# Reading the interface of a minibinder for an OmpR/PhoB-type protein

The target is an OmpR/PhoB-type domain-containing protein from Actinomycetes, possibly one domain of the full protein.

Target sequence: MINFCILGSFELRSEQGVWVPRGPKVRRLLALLLLRANQVVDIDTLAEELWDGAPPRTVVATIRTHVYHLRQMMAKESGRSELADRLTTEPTGYRMRVADDQVDVRRFQRLVGDGRSALAHGRTVEAARHLREALGLWHGAPLTNVPAGPVLARHVAHLEETRIRAMELWVETDMRLGLHRELIPDLRGLVAANLLNEWFHARLIEALHLSGRRGEALLAFRDLRRVLHEELGLEPSAELQRLHHEILATAG

The site spans helices and loops, mixing charged side chains, exposed backbone and nonpolar patches. The binder is a helical protein of 63 residues.

Starting binder: MSKEEARALVAEIIERQIRKKRKENGGKKLTRKQRNRLRLILYHLKRRFGFSDEDLEFFLSLI

Folding the sequences together gives this model.
């Protein structure tokens, strides 16, 4: 069984080892086909990714050559040609056929869905387990070793946003479990990496407040206010201002 | 705040951020890193003001 790792360095993993296509255009080609796995990716989309609107006059032949090289590399490195047969030529483009559990992005999406469903049905401990497993699939920014063109860059941006939403759901789940004190180090990291995400800031401030760390909660609010003003010219949201007022009203 | 007012505010913020990034870059075309930063700002603004996926795609096209 071969596994495709996108949520970090782009890698293909099998019992024979770990590898990735060496050529930058071939690497971009495979990554895009995997992000759109089981769908036909048309020639125009591939050309946009590989040449950013300036394709060679021989674009069809050039893509065919890249696909040929990719098929050869997959057959050689997997130890069998079965993987290469999964990359099919279609009337309008190419398709990479894989099972969903072979692509970490698809496993991530399923696990987040399972977590969301469990949370909606009040199974909070189960939700936490699913979300931790989902987030554990990430080893860094998606496709860090791929010099992404415009199509891949849009996919990467979307994946990073889905990661943030999953982290929000995980934090919400742990807060419901009463793990606010344990979350504080993680929330400090999330805030540092997402300085403009008011939701993470609110959760950090709330966790600090619930833990009796009033001074730190007030400093966290001040820091958020400064960052929002300096970066965006905005005041903190109504939710954050209400939280701040609540903290100030509580006897210290 | 109305939907139209929120959309106008977001457009103003994004335009200001693009100008700021270009000034930091000597007026040159935005780098990939700068565009990724602007996308993250847009996702934050979407969460705060609740604008549609269609509006998000419009704002992303400005980057």
């Amino acid at each position: 069984m071969i596994n495709f790792c996108i949520l970090g360095s782009f890698e293909l993993r099998s019992e024979q080892g770990v590898w990735v296509p060496r050529g930058p255009k071939v690497r971009r080609l495979l990554a895009l086909l995997l992000l759109r796995a089981n769908q036909v990716v048309d020639i125009d989309t591939l050309a946009e990714e590989l040449w950013d609107g300036a394709p060679p006059r021989t674009v069809v032949a050039t893509i065919r050559t890249h696909v040929y090289h990719l098929r050869q590399m997959m057959a050689k490195e997997s130890g069998r040609s079965e993987l290469a047969d999964r990359l099919t030529t279609e009337p309008t483009g190419y398709r990479m056929r894989v099972a969903d559990d072979q692509v970490d992005v698809r496993r991530f999406q399923r696990l987040v869905g399972d977590g969301r469903s469990a949370l909606a049905h009040g199974r909070t401990v189960e939700a936490a387990r699913h979300l931790r497993e989902a987030l554990g699939l990430w080893h860094g920014a998606p496709l860090t070793n791929v010099p992404a063109g415009p199509v891949l860059a849009r996919h990467v941006a979307h994946l990073e946003e889905t990661r943030i939403r999953a982290m929000e759901l995980w934090v919400e789940t742990d807060m419901r479990l009463g793990l606010h004190r344990e979350l504080i180090p993680d929330l400090r990291g999330l805030v540092a990496a997402n300085l403009l995400n008011e939701w993470f800031h609110a959760r950090l401030i709330e966790a600090l407040h619930l833990s009796g760390r009033r001074g730190e909660a007030l400093l966290a609010f001040r820091d958020l206010r400064r960052v929002l003003h300096e970066e965006l010219g905005l005041e903190p949201s109504a939710e954050l201002q209400r939280l701040h007022h609540e903290i100030l009203a509580t006897a210290g | 705040m109305s939907k139209e007012e929120a959309r106008a505010l977001v457009a103003e913020i994004i335009e200001r951020q693009i100008r700021k990034k270009r000034k930091e870059n000597g007026g040159k075309k935005l780098t990939r890193k700068q565009r990724n930063r602007l996308r993250l700002i847009l996702y934050h603004l979407k969460r705060r003001f609740g604008f549609s996926d269609e509006d998000l795609e419009f704002f992303l096209s400005l980057i």

All structures and outcomes here are what a structure prediction leads us to expect, and real binding may differ. Each variant makes swaps in the reference, the best binder so far.

## 1. L9K/H44R

Q: What comes of L9→K/H44→R, in helices 1 and 2?

A: The calculation strongly favors it, and it becomes the reference. Binder H44 lay against target L196 and E198, hydrogen-bonding to the L196 backbone. R44 rests on target L196 and N197 and forms a salt bridge with E161, while binder K9 only grazes target L234. Binder Y43 gains target A157, and binder I41 leaves L196. A long cation reaching an acid plausibly helps, though neither swap is isolated.

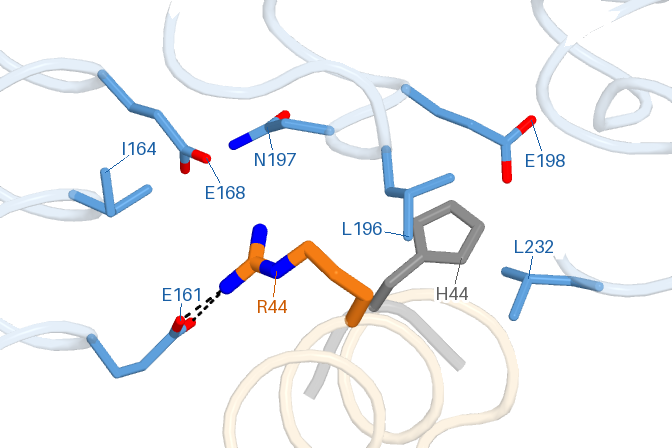
H44→R, with the old side chain gray, the new one orange and target residues, including E161, L196 and N197, blue. Only one of the repeated predictions is pictured each time, with dashes for its possible hydrogen bonds; the discussion ignores those that don't recur across predictions.

## 2. I18V/R32A

Q: How does the binder fare with two smaller side chains, I18→V/R32→A?

A: It is inferior by the score. Position 18, in helix 1, has no lasting target contact either way, and alanine removes a faint touch between helix 2 and target A148. Binder I41 even regains target L196, and binder R44 pairs with target E168, so the contacts leave the decline unexplained.

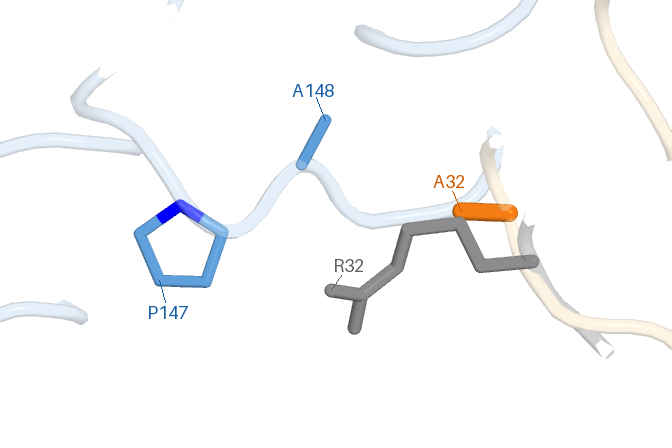
R32→A beside target P147 and A148.

## 3. L40V/L45F

Q: What happens when helix 2 carries L40→V/L45→F?

A: This variant is heavily disfavored by the calculation, which cannot place it reliably on the target. Binder L40 had no steady partner, and L45 only brushed target L232 and L234. Valine's lower helix propensity or phenylalanine's bulk might disturb the helix, but there is no dependable structure to check.

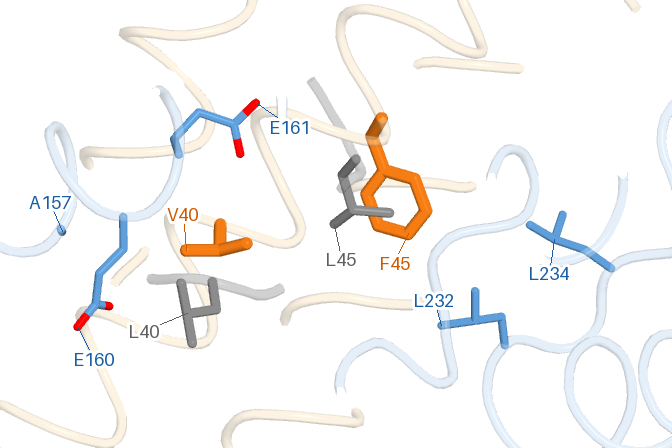
L40→V/L45→F with target E160, E161, L232 and L234.

## 4. Y43F/R44E

Q: Where does Y43→F/R44→E, also in helix 2, leave the design?

A: By the score, it is inferior to the reference. Binder F43 keeps the ring's contacts with target H158 and E161 but loses A157. Binder E44 retains target N197, giving up L196 and the E161 salt bridge. An acid probably suits this acidic neighborhood less than arginine does, although the missing tyrosine hydroxyl may contribute.

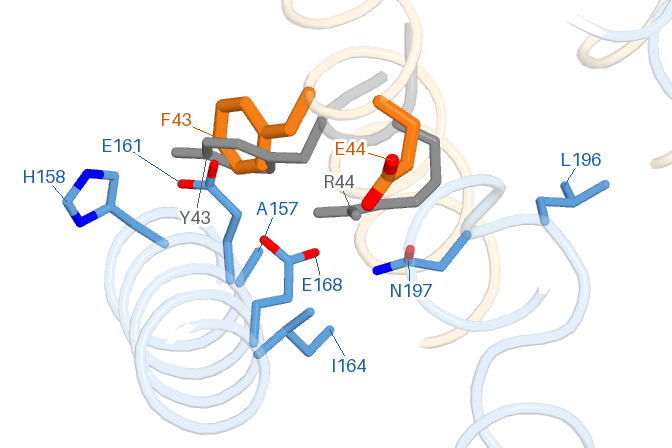
Y43→F/R44→E among target H158, E161, L196 and N197.

## 5. R48L

Q: What does R48→L do, late in helix 2?

A: The result is far inferior by the score. Binder R48 formed a salt bridge with target E198, hydrogen-bonded to the E235 backbone and leaned on S237. Leucine's side chain can make neither polar interaction, which likely explains why no trustworthy arrangement of the complex emerges.

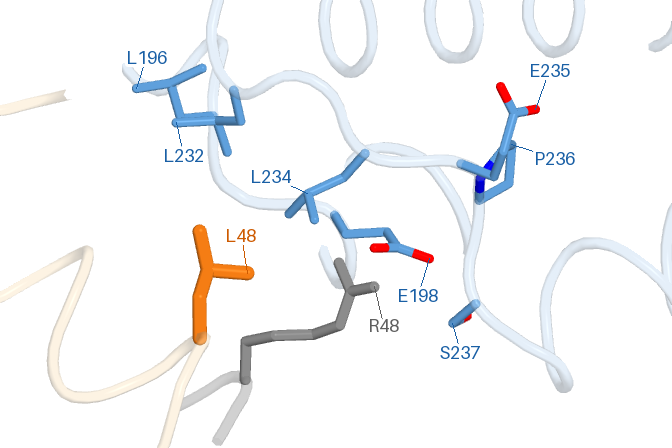
R48→L near target E198, E235 and S237.

## 6. L56R

Q: Suppose helix 3 receives L56→R?

A: The calculation strongly disfavors it. Binder L56 had no regular target contact, whereas R56 pairs with target E161. Binder R44 loses its own bridge to that acid, and binder Y43 shifts from target A157 and E161 to R165 and E168. The new salt bridge seems to displace a better arrangement, and losing leucine might also loosen the binder's fold.

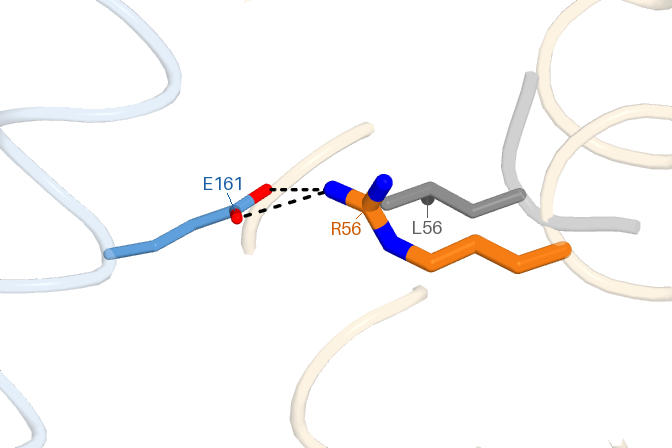
L56→R with target E161.

## 7. R47D

Q: How is a charge reversal in helix 2, R47→D, received?

A: The score is about level, and the reference stays. Binder R47 paired with target E168 and touched W199, but sat beside the positive R165. D47 pairs with target R165 while approaching the negative E161 and E168. On this mixed patch, either charge apparently brings both attraction and repulsion.

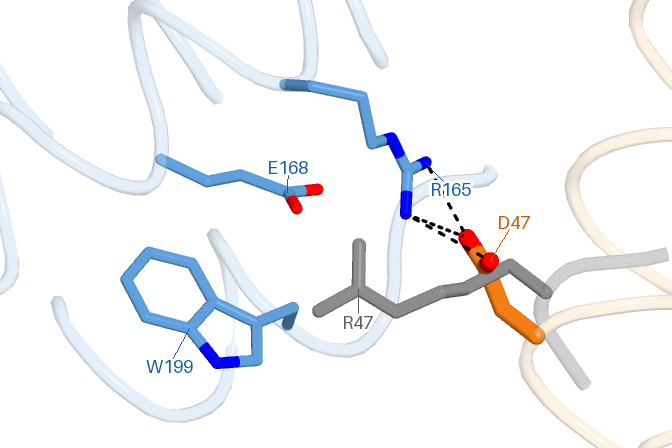
R47→D beside target R165, E168 and W199.

## 8. L42I

Q: What follows from exchanging isomers in helix 2, L42→I?

A: The swap is disfavored by the calculation. Neither residue holds a target contact. Elsewhere, binder R32 gains a salt bridge to target D52, and binder N36 a hydrogen bond to the target A153 backbone. These gains do not explain the result; isoleucine's branching near the backbone may fit the helix less well.

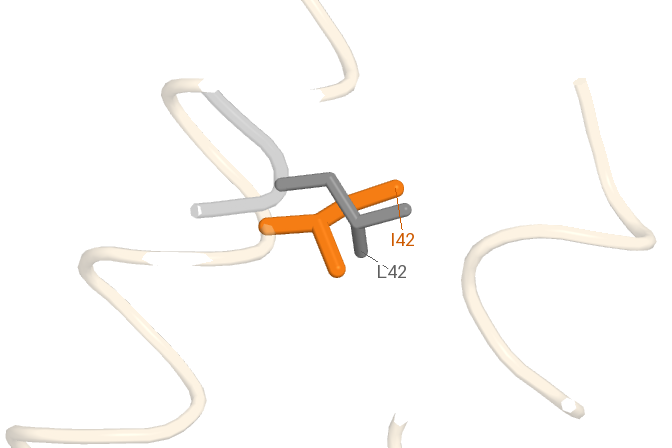
L42→I, with no target residue near enough to draw.

## 9. R32G/L60F

Q: And R32→G/L60→F, in helices 2 and 3?

A: Superior by the score, this pair is carried forward. Binder R32 had skimmed target A148, and binder L60 target R154, but neither replacement engages the target steadily. Binder I41 settles against target L196 again, as it also did in variant 2. The contacts offer no clear cause, and neither swap can be credited alone.

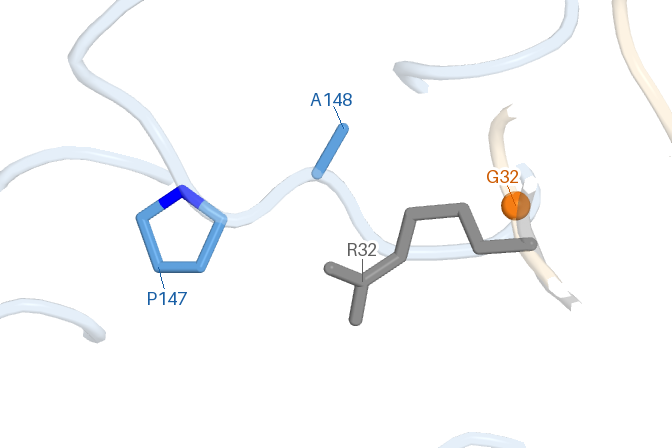
R32→G next to target P147 and A148.

## 10. Y43G/R48K

Q: What is the effect of Y43→G/R48→K in helix 2?

A: It is far inferior by the score, and the binder's placement becomes uncertain. Glycine removes the ring that covered target A157, H158 and E161, and it tends to destabilize helices. Lysine keeps the charge that faced target E198, in a different shape. This pair alone cannot separate the two effects.

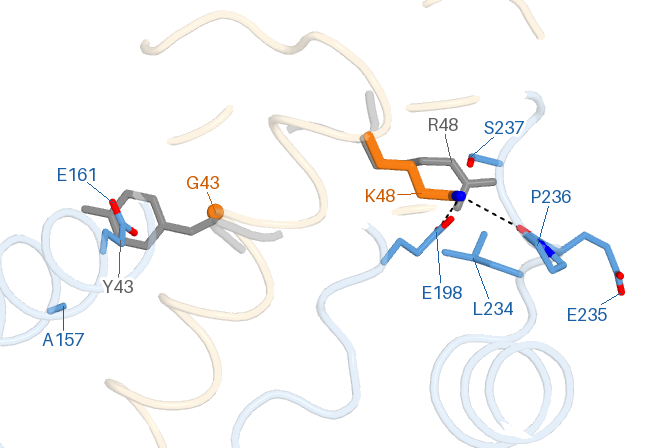
Y43→G/R48→K with target A157, E161, E198 and E235.

## 11. R48K

Q: What about R48→K by itself?

A: The calculation has no real preference, so R48 stays. Binder K48 preserves the salt bridge to target E198 and the hydrogen bond to the E235 backbone, touching L234 instead of S237. Taken with the leucine result, this suggests the position needs a positive hydrogen-bond donor. It also points to Y43→G as the main liability in variant 10.

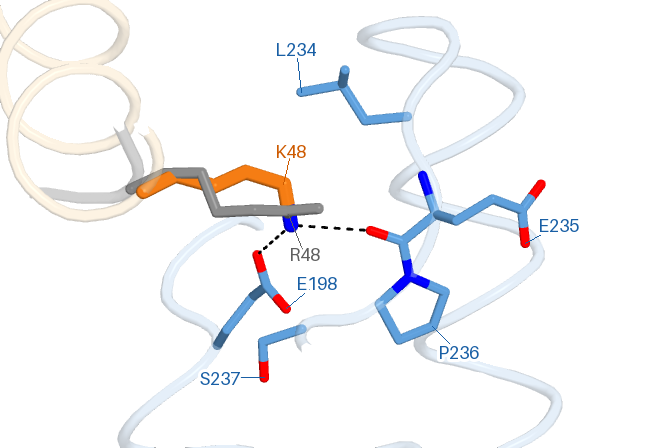
R48→K near target E198, L234 and E235.

## 12. Q17R

Q: How does Q17→R, in helix 1, compare?

A: It roughly ties with the reference and is not kept. Like glutamine, binder R17 hydrogen-bonds to the backbone of target E231, and it adds a salt bridge to that residue. However, binder K20 loses its bridge to the same acid, so one ion pair seems merely to replace another.

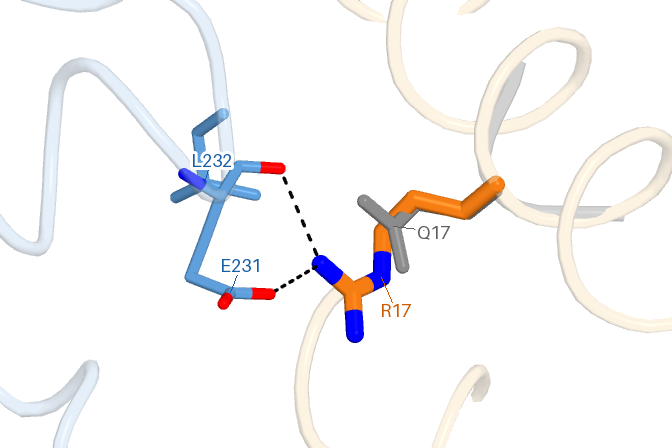
Q17→R beside target E231 and L232.

## 13. I13T/Q17M

Q: What if helix 1 takes I13→T/Q17→M?

A: The score hardly moves, and the reference stands. Binder position 13 trades target L234 for L232. Methionine cannot donate glutamine's hydrogen bond to target E231, and binder K20 loses its bridge there too. Binder K9 may compensate, since it now bonds to the target G233 backbone and lies against L234.

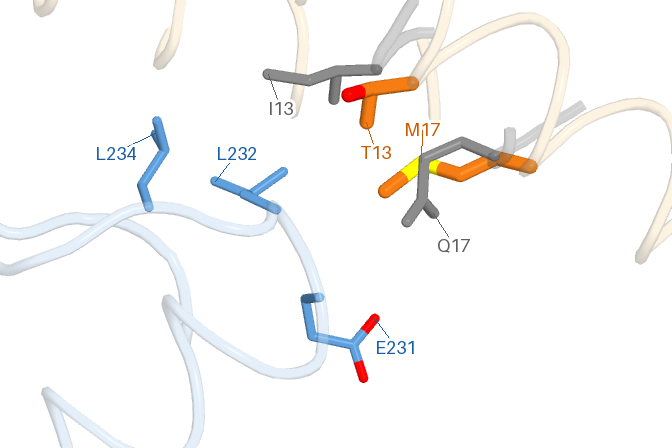
I13→T/Q17→M with target E231, L232 and L234.

## 14. N36V

Q: How does N36→V, in helix 2, turn out?

A: It is favored by the calculation and joins the reference. Binder N36 hydrogen-bonded to the backbone of target A153, whereas V36 nestles among target A153, V156 and A157. A compact nonpolar group probably matches this hydrophobic patch better than an amide. Binder K29 and R35 also gain salt bridges to target D52, while binder I41 loses target L196.

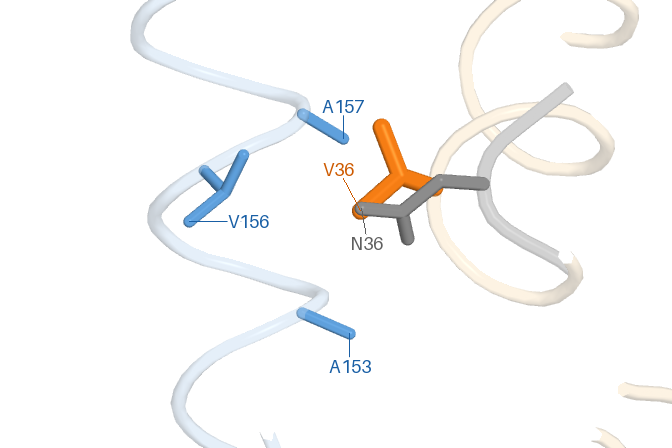
N36→V with target A153, V156 and A157.

## 15. Q17Y

Q: What does an aromatic swap in helix 1, Q17→Y, bring?

A: The score is essentially unchanged, and glutamine remains. Binder Y17 loses the hydrogen bond to target E231 and finds no stable partner. Binder R16 and K20 also lose their polar links to target L232 and E231, while binder K9 and I13 take up packing on target L234 and L232. The polar contacts along this edge appear replaceable.

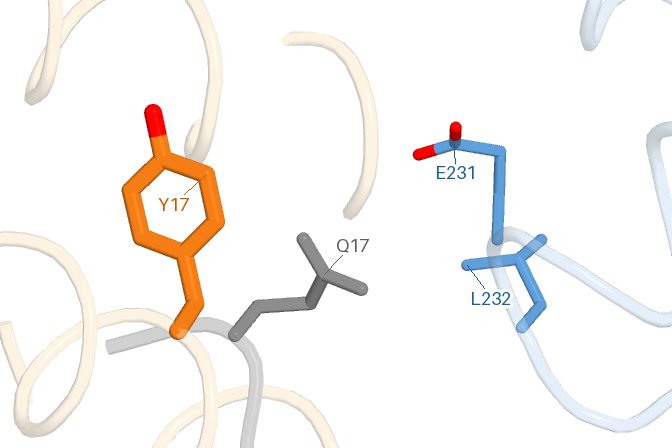
Q17→Y near target E231 and L232.

## 16. R16S/L40F

Q: Where does R16→S/L40→F, in helices 1 and 2, land?

A: The calculation disfavors it, and both swaps are dropped. Binder S16 lacks arginine's hydrogen bond to the target L232 backbone, and binder K20 lets go of target E231. Binder L40 touched target E160, while F40 meets I164 and L196 instead. Variant 15 lost the same polar links without evident cost, which casts suspicion on the larger ring without proving it responsible.

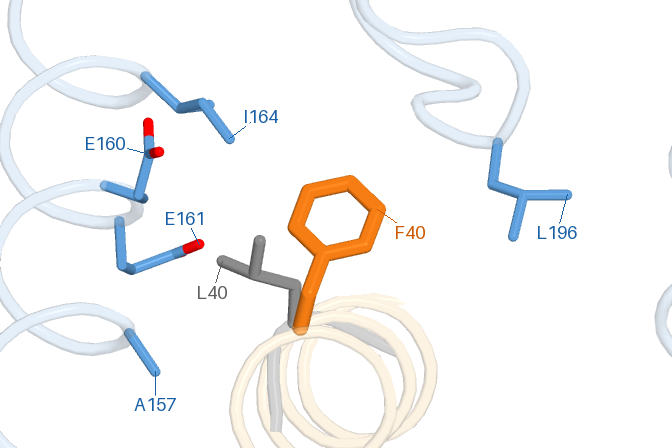
L40→F among target E160, I164 and L196.

## The resulting design and its lessons

The best design is variant 14, far superior to the start by the score, with a confidently predicted interface. It carries L9→K/R32→G/N36→V/H44→R/L60→F.

Final binder: MSKEEARAKVAEIIERQIRKKRKENGGKKLTGKQRVRLRLILYRLKRRFGFSDEDLEFFFSLI

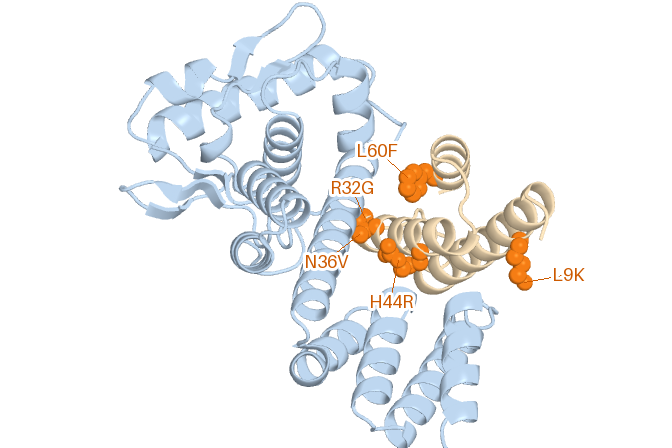
The final complex, with the target pale blue, the binder pale orange and side chains that differ from the start as orange spheres.

The predictions favor an interface carried by binder helix 2. Position 36 does best with a compact hydrophobe against target A153, V156 and A157. Position 48 needs a long cation, arginine or lysine, reaching target E198 and the E235 backbone. Paired swaps also support an aromatic ring at 43, over target H158 and E161, and arginine at 44, bridging to E161. Binder positions 17 and 47 are more permissive.

The predictions argue against leucine at binder position 48, glycine at 43 and probably an acid at 44, as well as an arginine at 56 that competes for target E161. They favor keeping binder L42 and, less certainly, L40 and L45, even though these leucines make little or no contact with the target.